Student: The target is a DUF2969 domain-containing protein: MSKKDKKIEIQILDAQVTVNGTKVDGYQLVIGKKIVGQIAELDSKFAVIKGEQVSGFYKNLDQAMGNIIEEYNLNR

The starting nanobody is: QGQLVESGGGLVQPGGSLRLSCADAGSISRIIFMAWYRQAPGKERELVARILSDGDIGYADFVKGRFTISRDNAKSTLYLQMNSLKPEDTAMYYCARTVVNGRSATLYWGQGTRVTVSA

The predicted pose of the binder on its target:
């Protein structure tokens, strides 16, 4: 039996996201007070950012968020 | 609202098949992520299969063409067809779904359905 909640709320906030030392317009996904994912608008795409590095490019915000949630679900 | 209920698990012999179902009890806005995860006792949870908002499907490497994820939009039901089952597939299988409403997203988990593959 999982010890995690069966329903988790995620806030989608406009944010400046750092990519290789440069601030880029994007989004933060937040649960409580913790940032669980970052997305930068880069090269006409949505880049998932990990440790200031591009982890992957997605054609829209929903796909980028899906990637973050997929990984979040593994690490809970 | 948004409660997920898995079914279709059970005991099956190696080489057998099962079809898992995950039903949503109510209507929900925009669904952006649907997935099956599994967890065996003493092991870390792992992704089995997922569908993104545009219909893009991904499978874990261990699936090797044996499982198929699909969705019945009319019934708001997610499926996992599992063929050529192996003892290594024994685990609790969980459905997960994410829905966006405005500036927030909600992640839902089911309670899980048990799959046991043994002679």
């Amino acid at each position: 039996m999982s010890k995690k909640d069966k329903k988790i709320e995620i806030q989608i906030l406009d944010a400046q996201v750092t990519v290789n030392g440069t601030k880029v317009d994007g989004y933060q996904l937040v649960i409580g007070k913790k940032i669980v994912g970052q997305i930068a608008e880069l090269d006409s795409k949505f880049a998932v950012i990990k440790g200031e590095q591009v982890s992957g490019f997605y054609k829209n915000l929903d796909q980028a968020m899906g990637n973050i949630i997929e990984e979040y679900n593994l690490n809970r | 609202q948004g409660q997920l209920v898995e079914s279709g698990g059970g005991l099956v012999q190696p080489g057998g098949s099962l079809r898992l179902s995950c039903a949503d009890a109510g209507s929900i806005s925009r669904i952006i992520f649907m997935a099956w995860y599994r967890q065996a006792p003493g092991k870390e949870r792992e992704l089995v299969a997922r569908i993104l908002s545009d219909g893009d499907i991904g499978y874990a490497d261990f699936v090797k063409g044996r499982f198929t994820i699909s969705r019945d939009n009319a019934k708001s039901t997610l499926y996992l067809q599992m063929n050529s089952l192996k003892p290594e597939d024994t685990a609790m299988y969980y459905c997960a779904r994410t829905v966006v409403n405005g500036r927030s997203a909600t992640l839902y988990w089911g309670q899980g359905t048990r799959v046991t593959v043994s002679a």

Tutor: Every structure and every shift in binding described here is predicted, not measured.

Student: The first round pairs A105W and Y108E in the binder's CDR3. What happens?

Tutor: Predicted affinity decreases sharply. Originally, A105 forms a backbone hydrogen bond with target I10, and Y108 rests against target K7. The variant cannot be placed reliably on the target, so contacts explain nothing and neither change can be blamed alone. The start remains the reference, the best design so far, on which each round builds.

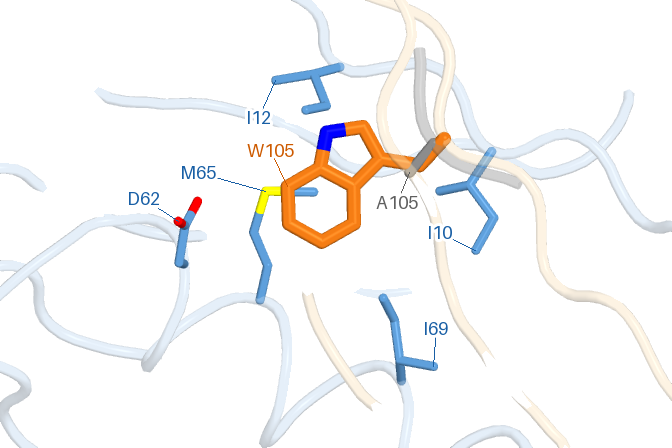
Binder change A105W near target I10, M65 and I69, with the old side chain gray, the new one orange and target residues blue. These views use one predicted model apiece and draw its polar contacts as dashes; the text counts only contacts that most of the models share.

Student: What about S53R in CDR2?

Tutor: The predicted effect is negative. Serine only grazes target N60, D62 and Q63. Arginine gains a salt bridge to D62, but binder Y37 loses its hydrogen bond to the backbone of target E70. Accommodating the long side chain may disturb the fit elsewhere.

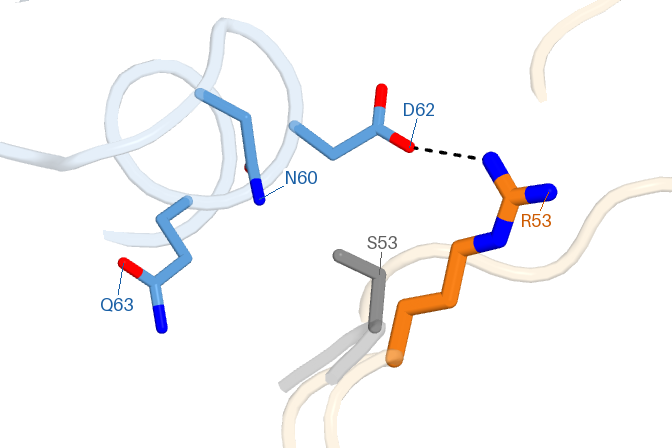
Binder change S53R beside target N60, D62 and Q63.

Student: And T98W in CDR3?

Tutor: Predicted affinity decreases. Threonine touches target I69, and tryptophan reaches I8 and I10 as well. However, binder R45 and T106 lose hydrogen bonds to target N73 and E9, respectively, suggesting that the large ring displaces other parts of the binder.

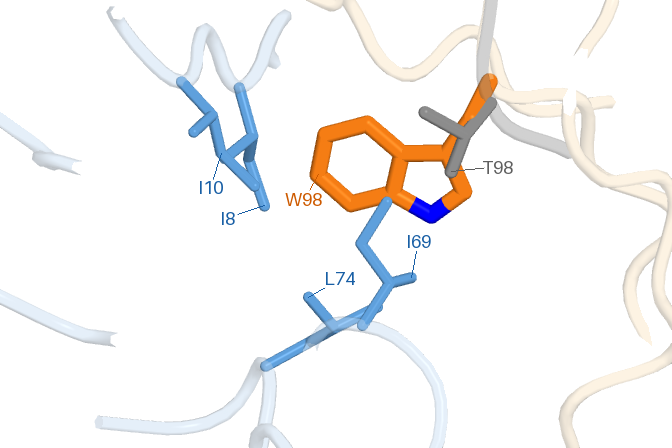
Binder change T98W with target I8, I10 and I69.

Student: How does I32Y in CDR1 fare?

Tutor: It has a negative predicted effect. Tyrosine keeps isoleucine's contacts with target D62 and M65, reaches I69 and hydrogen-bonds to the helix backbone. Yet binder R30 loses its salt bridge to target D62, which may outweigh those gains.

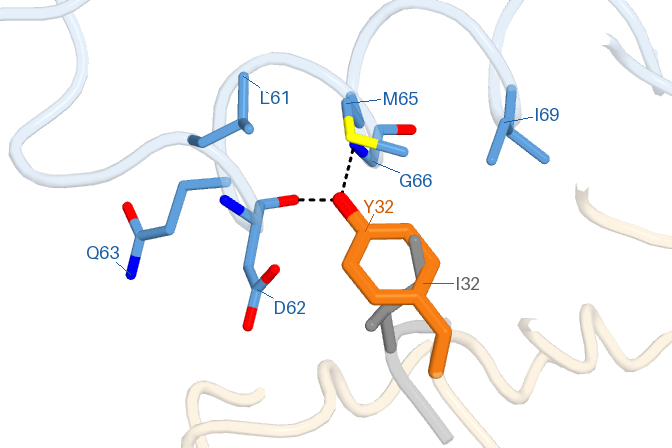
Binder change I32Y near target D62, M65, G66 and I69.

Student: What does S104T in CDR3 do?

Tutor: Predicted affinity increases, and this becomes the reference. Serine hardly engages the target strand, whereas threonine lies against its E9 and hydrogen-bonds to its Q11. Binder L107 also gains contact with target I10 and I69, although binder T106 lets go of E9. Threonine branches at its beta carbon, which favors an extended backbone and may steady CDR3 along the strand.

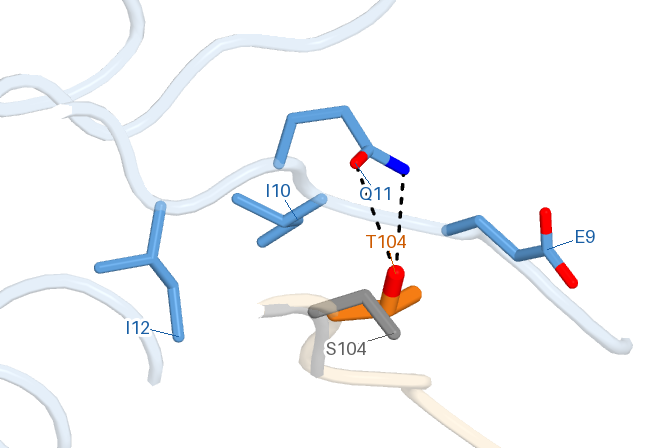
Binder change S104T alongside target E9, I10, Q11 and I12.

Student: And T104I, at the same position?

Tutor: Predicted affinity is about the same, so threonine stays. Isoleucine touches target E9 and Q11 without the hydrogen bond. Both residues are beta-branched, so shape probably matters more here than the hydroxyl.

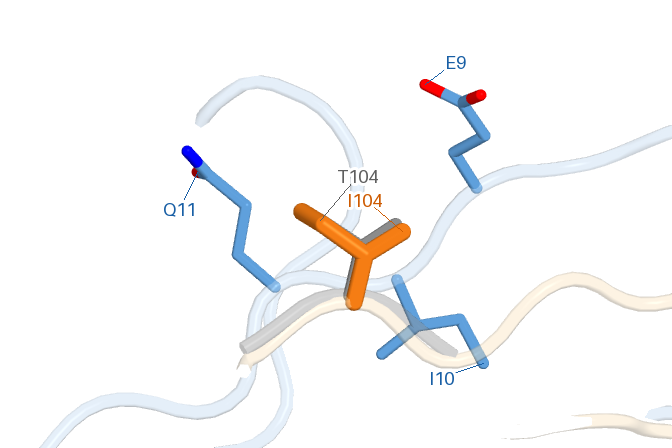
Binder change T104I beside target E9 and Q11.

Student: What follows from L107K in CDR3?

Tutor: The predicted effect is strongly negative. Leucine nestles among target I8, I10, I69 and Y72. Lysine keeps the backbone bond and contact with I8 and touches N73, but loses the others. A long, positively charged side chain seems poorly suited to this hydrophobic patch.

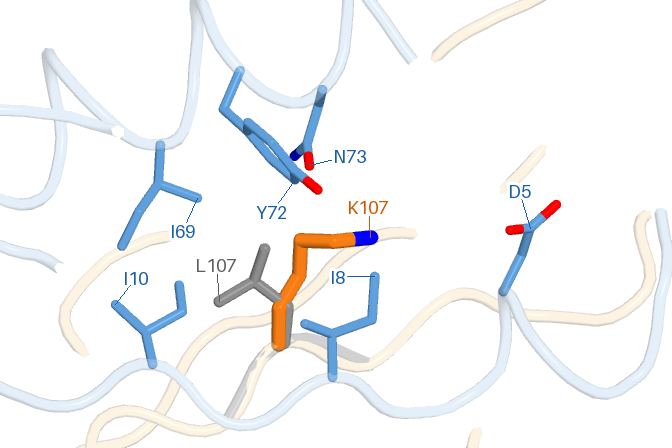
Binder change L107K among target I8, I10, I69, Y72 and N73.

Student: How about Y108D, next door?

Tutor: The predicted effect is neutral, and tyrosine stays. Its packing against target K7 gives way to a salt bridge with the same lysine, apparently an even trade.

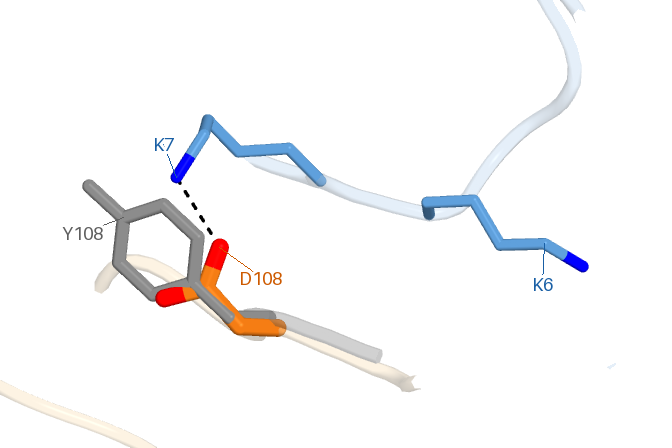
Binder change Y108D near target K6 and K7.

Student: Back at 107, what does L107Y do?

Tutor: It decreases predicted affinity. Tyrosine hydrogen-bonds to target N73 but gives up leucine's contacts with I10 and Y72. Binder Y37 and R45 also lose their bonds to the target's helix backbone, so the ring may be too bulky here.

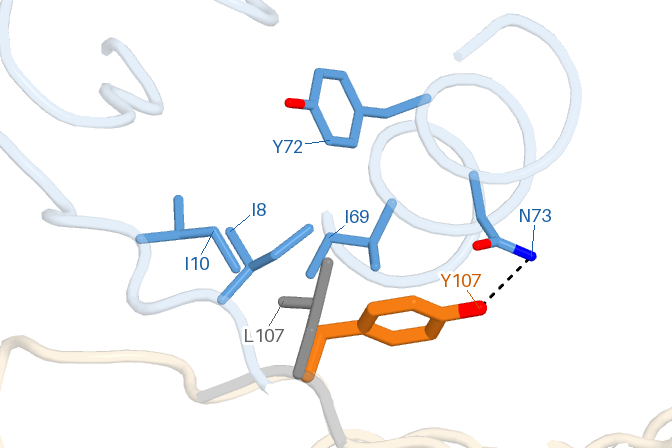
Binder change L107Y with target I8, I69, Y72 and N73.

Student: What if S53T in CDR2 comes with A96S in CDR3?

Tutor: Predicted affinity holds roughly steady, and neither is kept. Both original residues scarcely reach the target. Now T53 meets target D62 and S96 hydrogen-bonds to target N73, but binder L107 slips from target I10 and I69. The gains and losses may cancel.

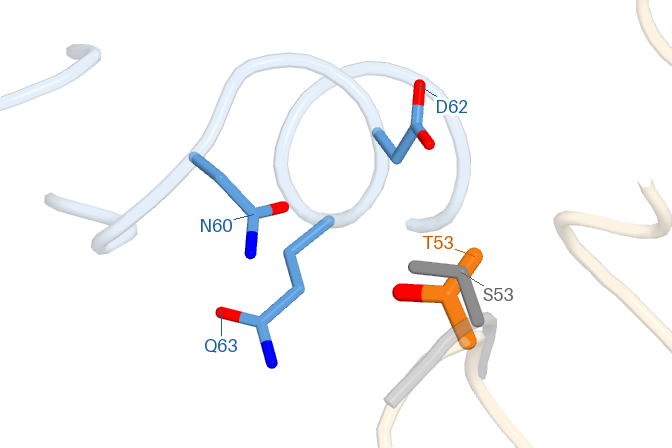
Binder change S53T near target N60, D62 and Q63.

Student: And F33M in CDR1?

Tutor: The predicted effect is positive, making this the reference. Phenylalanine covers target G66, I69 and E70, while methionine retains only E70. Elsewhere, binder L47 gains target L74 and binder W109 gains target K7, but other contacts disappear. The contacts do not clearly explain the improvement.

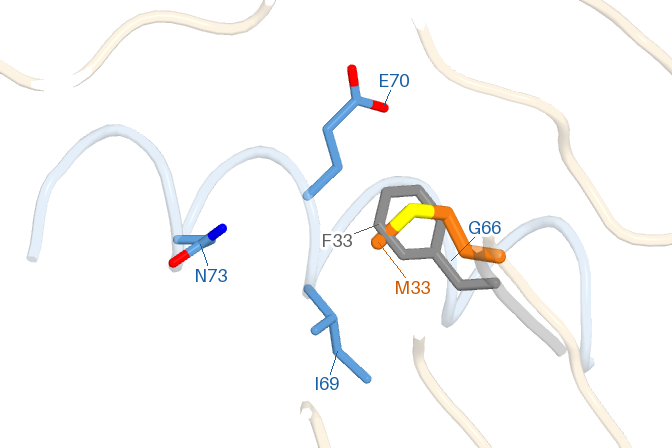
Binder change F33M beside target G66, I69 and E70.

Student: What comes of L107D in CDR3?

Tutor: Predicted affinity is essentially unchanged, so leucine remains. Aspartate preserves the backbone bond to target I8 and the contact with I69, loses packing against I8 and hydrogen-bonds to N73. Being close to leucine in length, it may fit where lysine and tyrosine do not, though the reference now carries M33, which clouds that comparison.

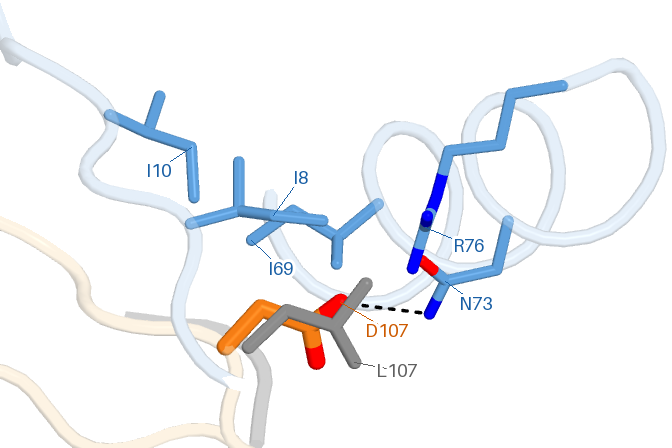
Binder change L107D among target I8, I69 and N73.

Student: How does R50F in CDR2 turn out?

Tutor: There is a large decrease in predicted affinity. Arginine lies against target E70 and forms a salt bridge with it, whereas phenylalanine finds no lasting contact. Losing that charge pair is the likely cause.

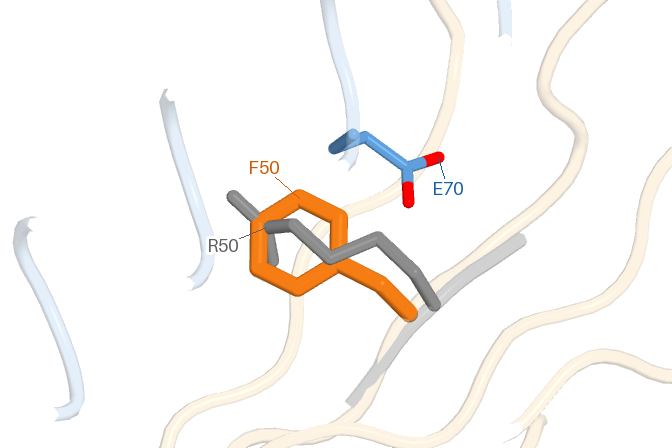
Binder change R50F with target E70.

Student: What about M33F in CDR1 together with A105L in CDR3?

Tutor: Predicted affinity increases, and both enter the reference. F33 regains target G66 and I69. L105 keeps alanine's backbone bond to target I10 and adds side-chain contacts with I10, I12, L29, M65 and I69, apparently filling a hydrophobic pocket between strands and helix. Since M33F undoes the earlier change, only A105L separates this design from the S104T reference that it outranks, so the leucine earns that credit.

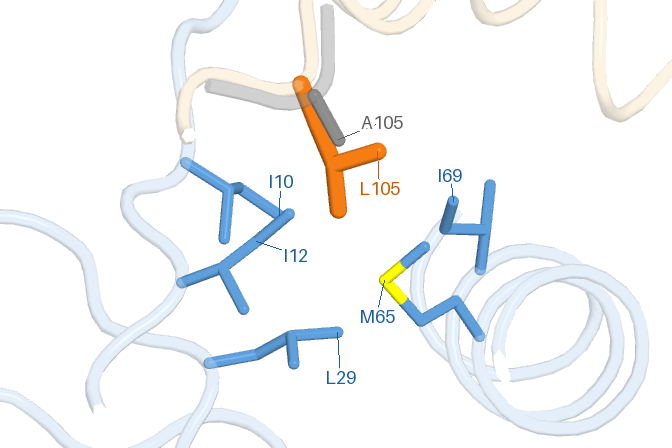
Binder change A105L among target I10, I12, L29, M65 and I69.

Student: And S53G in CDR2?

Tutor: Its predicted effect is neutral, so serine stays. Glycine gives up only glancing contact with target N60, D62 and Q63, and binder L52 leaves target G66. The serine side chain seems to contribute little.

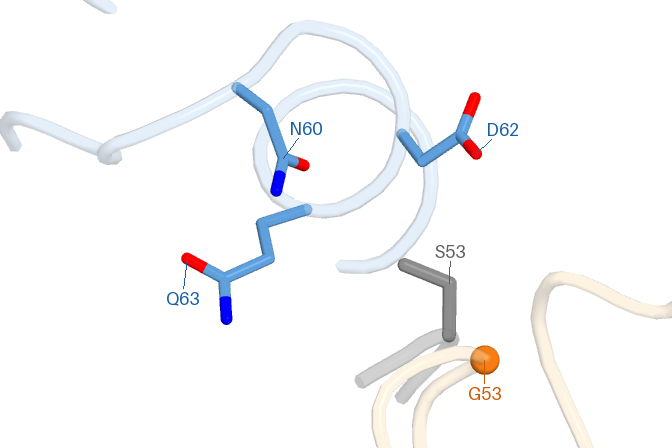
Binder change S53G beside target N60, D62 and Q63.

Student: What does R30G in CDR1 do?

Tutor: Predicted affinity decreases. Glycine cannot replace the salt bridge to target D62, and the bridge between binder D54 and target K59 also goes. Arginine probably helps anchor this end of the target helix.

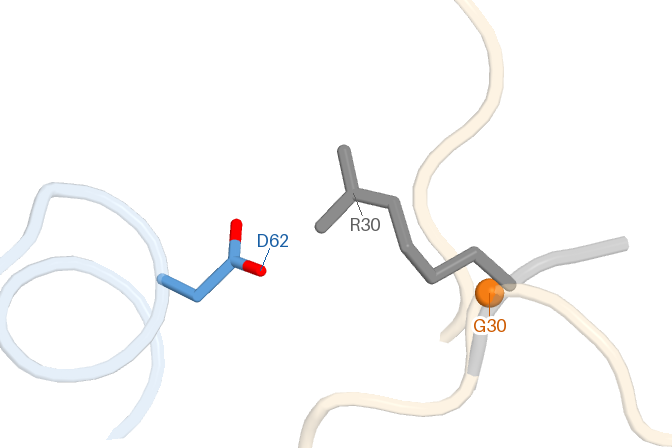
Binder change R30G near target D62.

Student: How about A96L in CDR3?

Tutor: That has a strongly negative predicted effect. Alanine only brushes target N73, and leucine gains no firm contact. Meanwhile, binder R45 loses its backbone-directed bonds to target N73 and R76 and its contact with L74. The extra bulk may push the framework away.

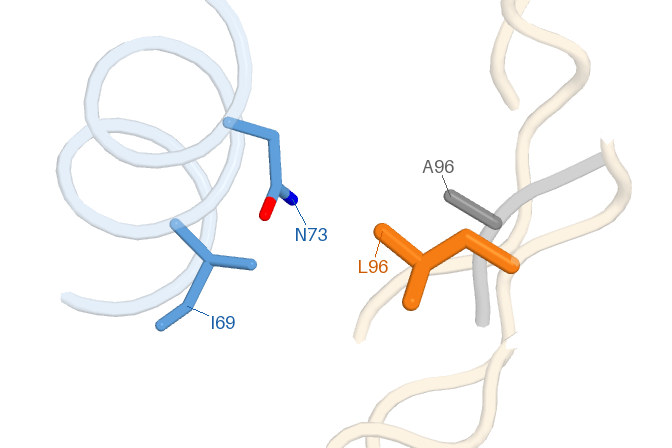
Binder change A96L with target I69 and N73.

Student: And R50Y in CDR2?

Tutor: Predicted affinity decreases steeply. Tyrosine touches target E70 but cannot form arginine's salt bridge, and binder Y37 and R45 lose hydrogen bonds to the target backbone. Taken with R50F, this suggests that E70 needs a positive partner.

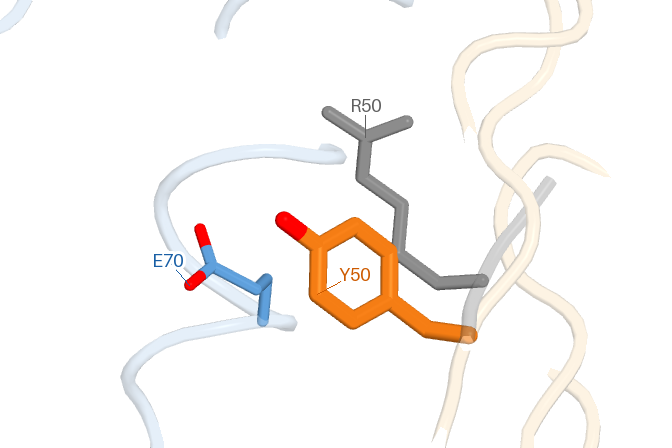
Binder change R50Y beside target E70.

Student: Which design ranks highest overall?

Tutor: The one carrying S104T and A105L, with a confidently modelled interface and predicted affinity far above the start: QGQLVESGGGLVQPGGSLRLSCADAGSISRIIFMAWYRQAPGKERELVARILSDGDIGYADFVKGRFTISRDNAKSTLYLQMNSLKPEDTAMYYCARTVVNGRTLTLYWGQGTRVTVSA

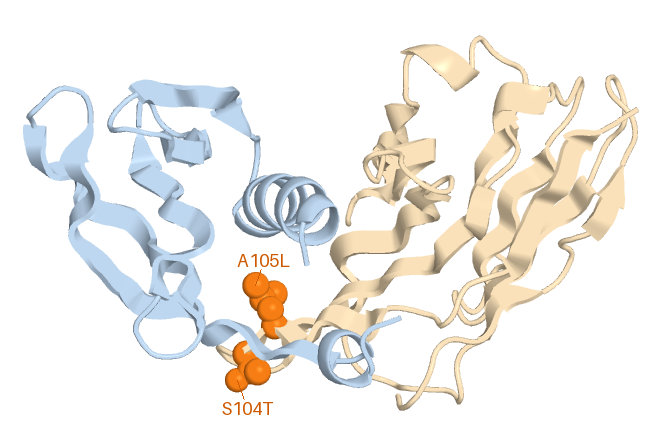
The whole final complex, target pale blue and binder pale orange, with binder side chains T104 and L105 as orange spheres.

Student: So what does this target want from a binder?

Tutor: The predictions favor an extended stretch in which binder residues 103, 105, 107 and 109 pair backbone to backbone with target I12, I10, I8 and K6. Along it, they favor a beta-branched residue at 104 and leucine at 105 for the hydrophobic pocket. Leucine suits 107, where aspartate is tolerated alongside M33, and 108 accepts tyrosine or aspartate.

Against the target helix, they favor binder arginines at 30 and 50, paired with target D62 and E70. Binder 33 can be phenylalanine or methionine, with methionine ahead alongside A105 but untested with L105. Framework Y37 and R45 appear to help hold the helix's far end.

They disfavor removing either arginine, putting lysine or tyrosine at 107, and adding bulky side chains at binder 32, 53, 96 or 98, where any new contacts come at the expense of existing ones.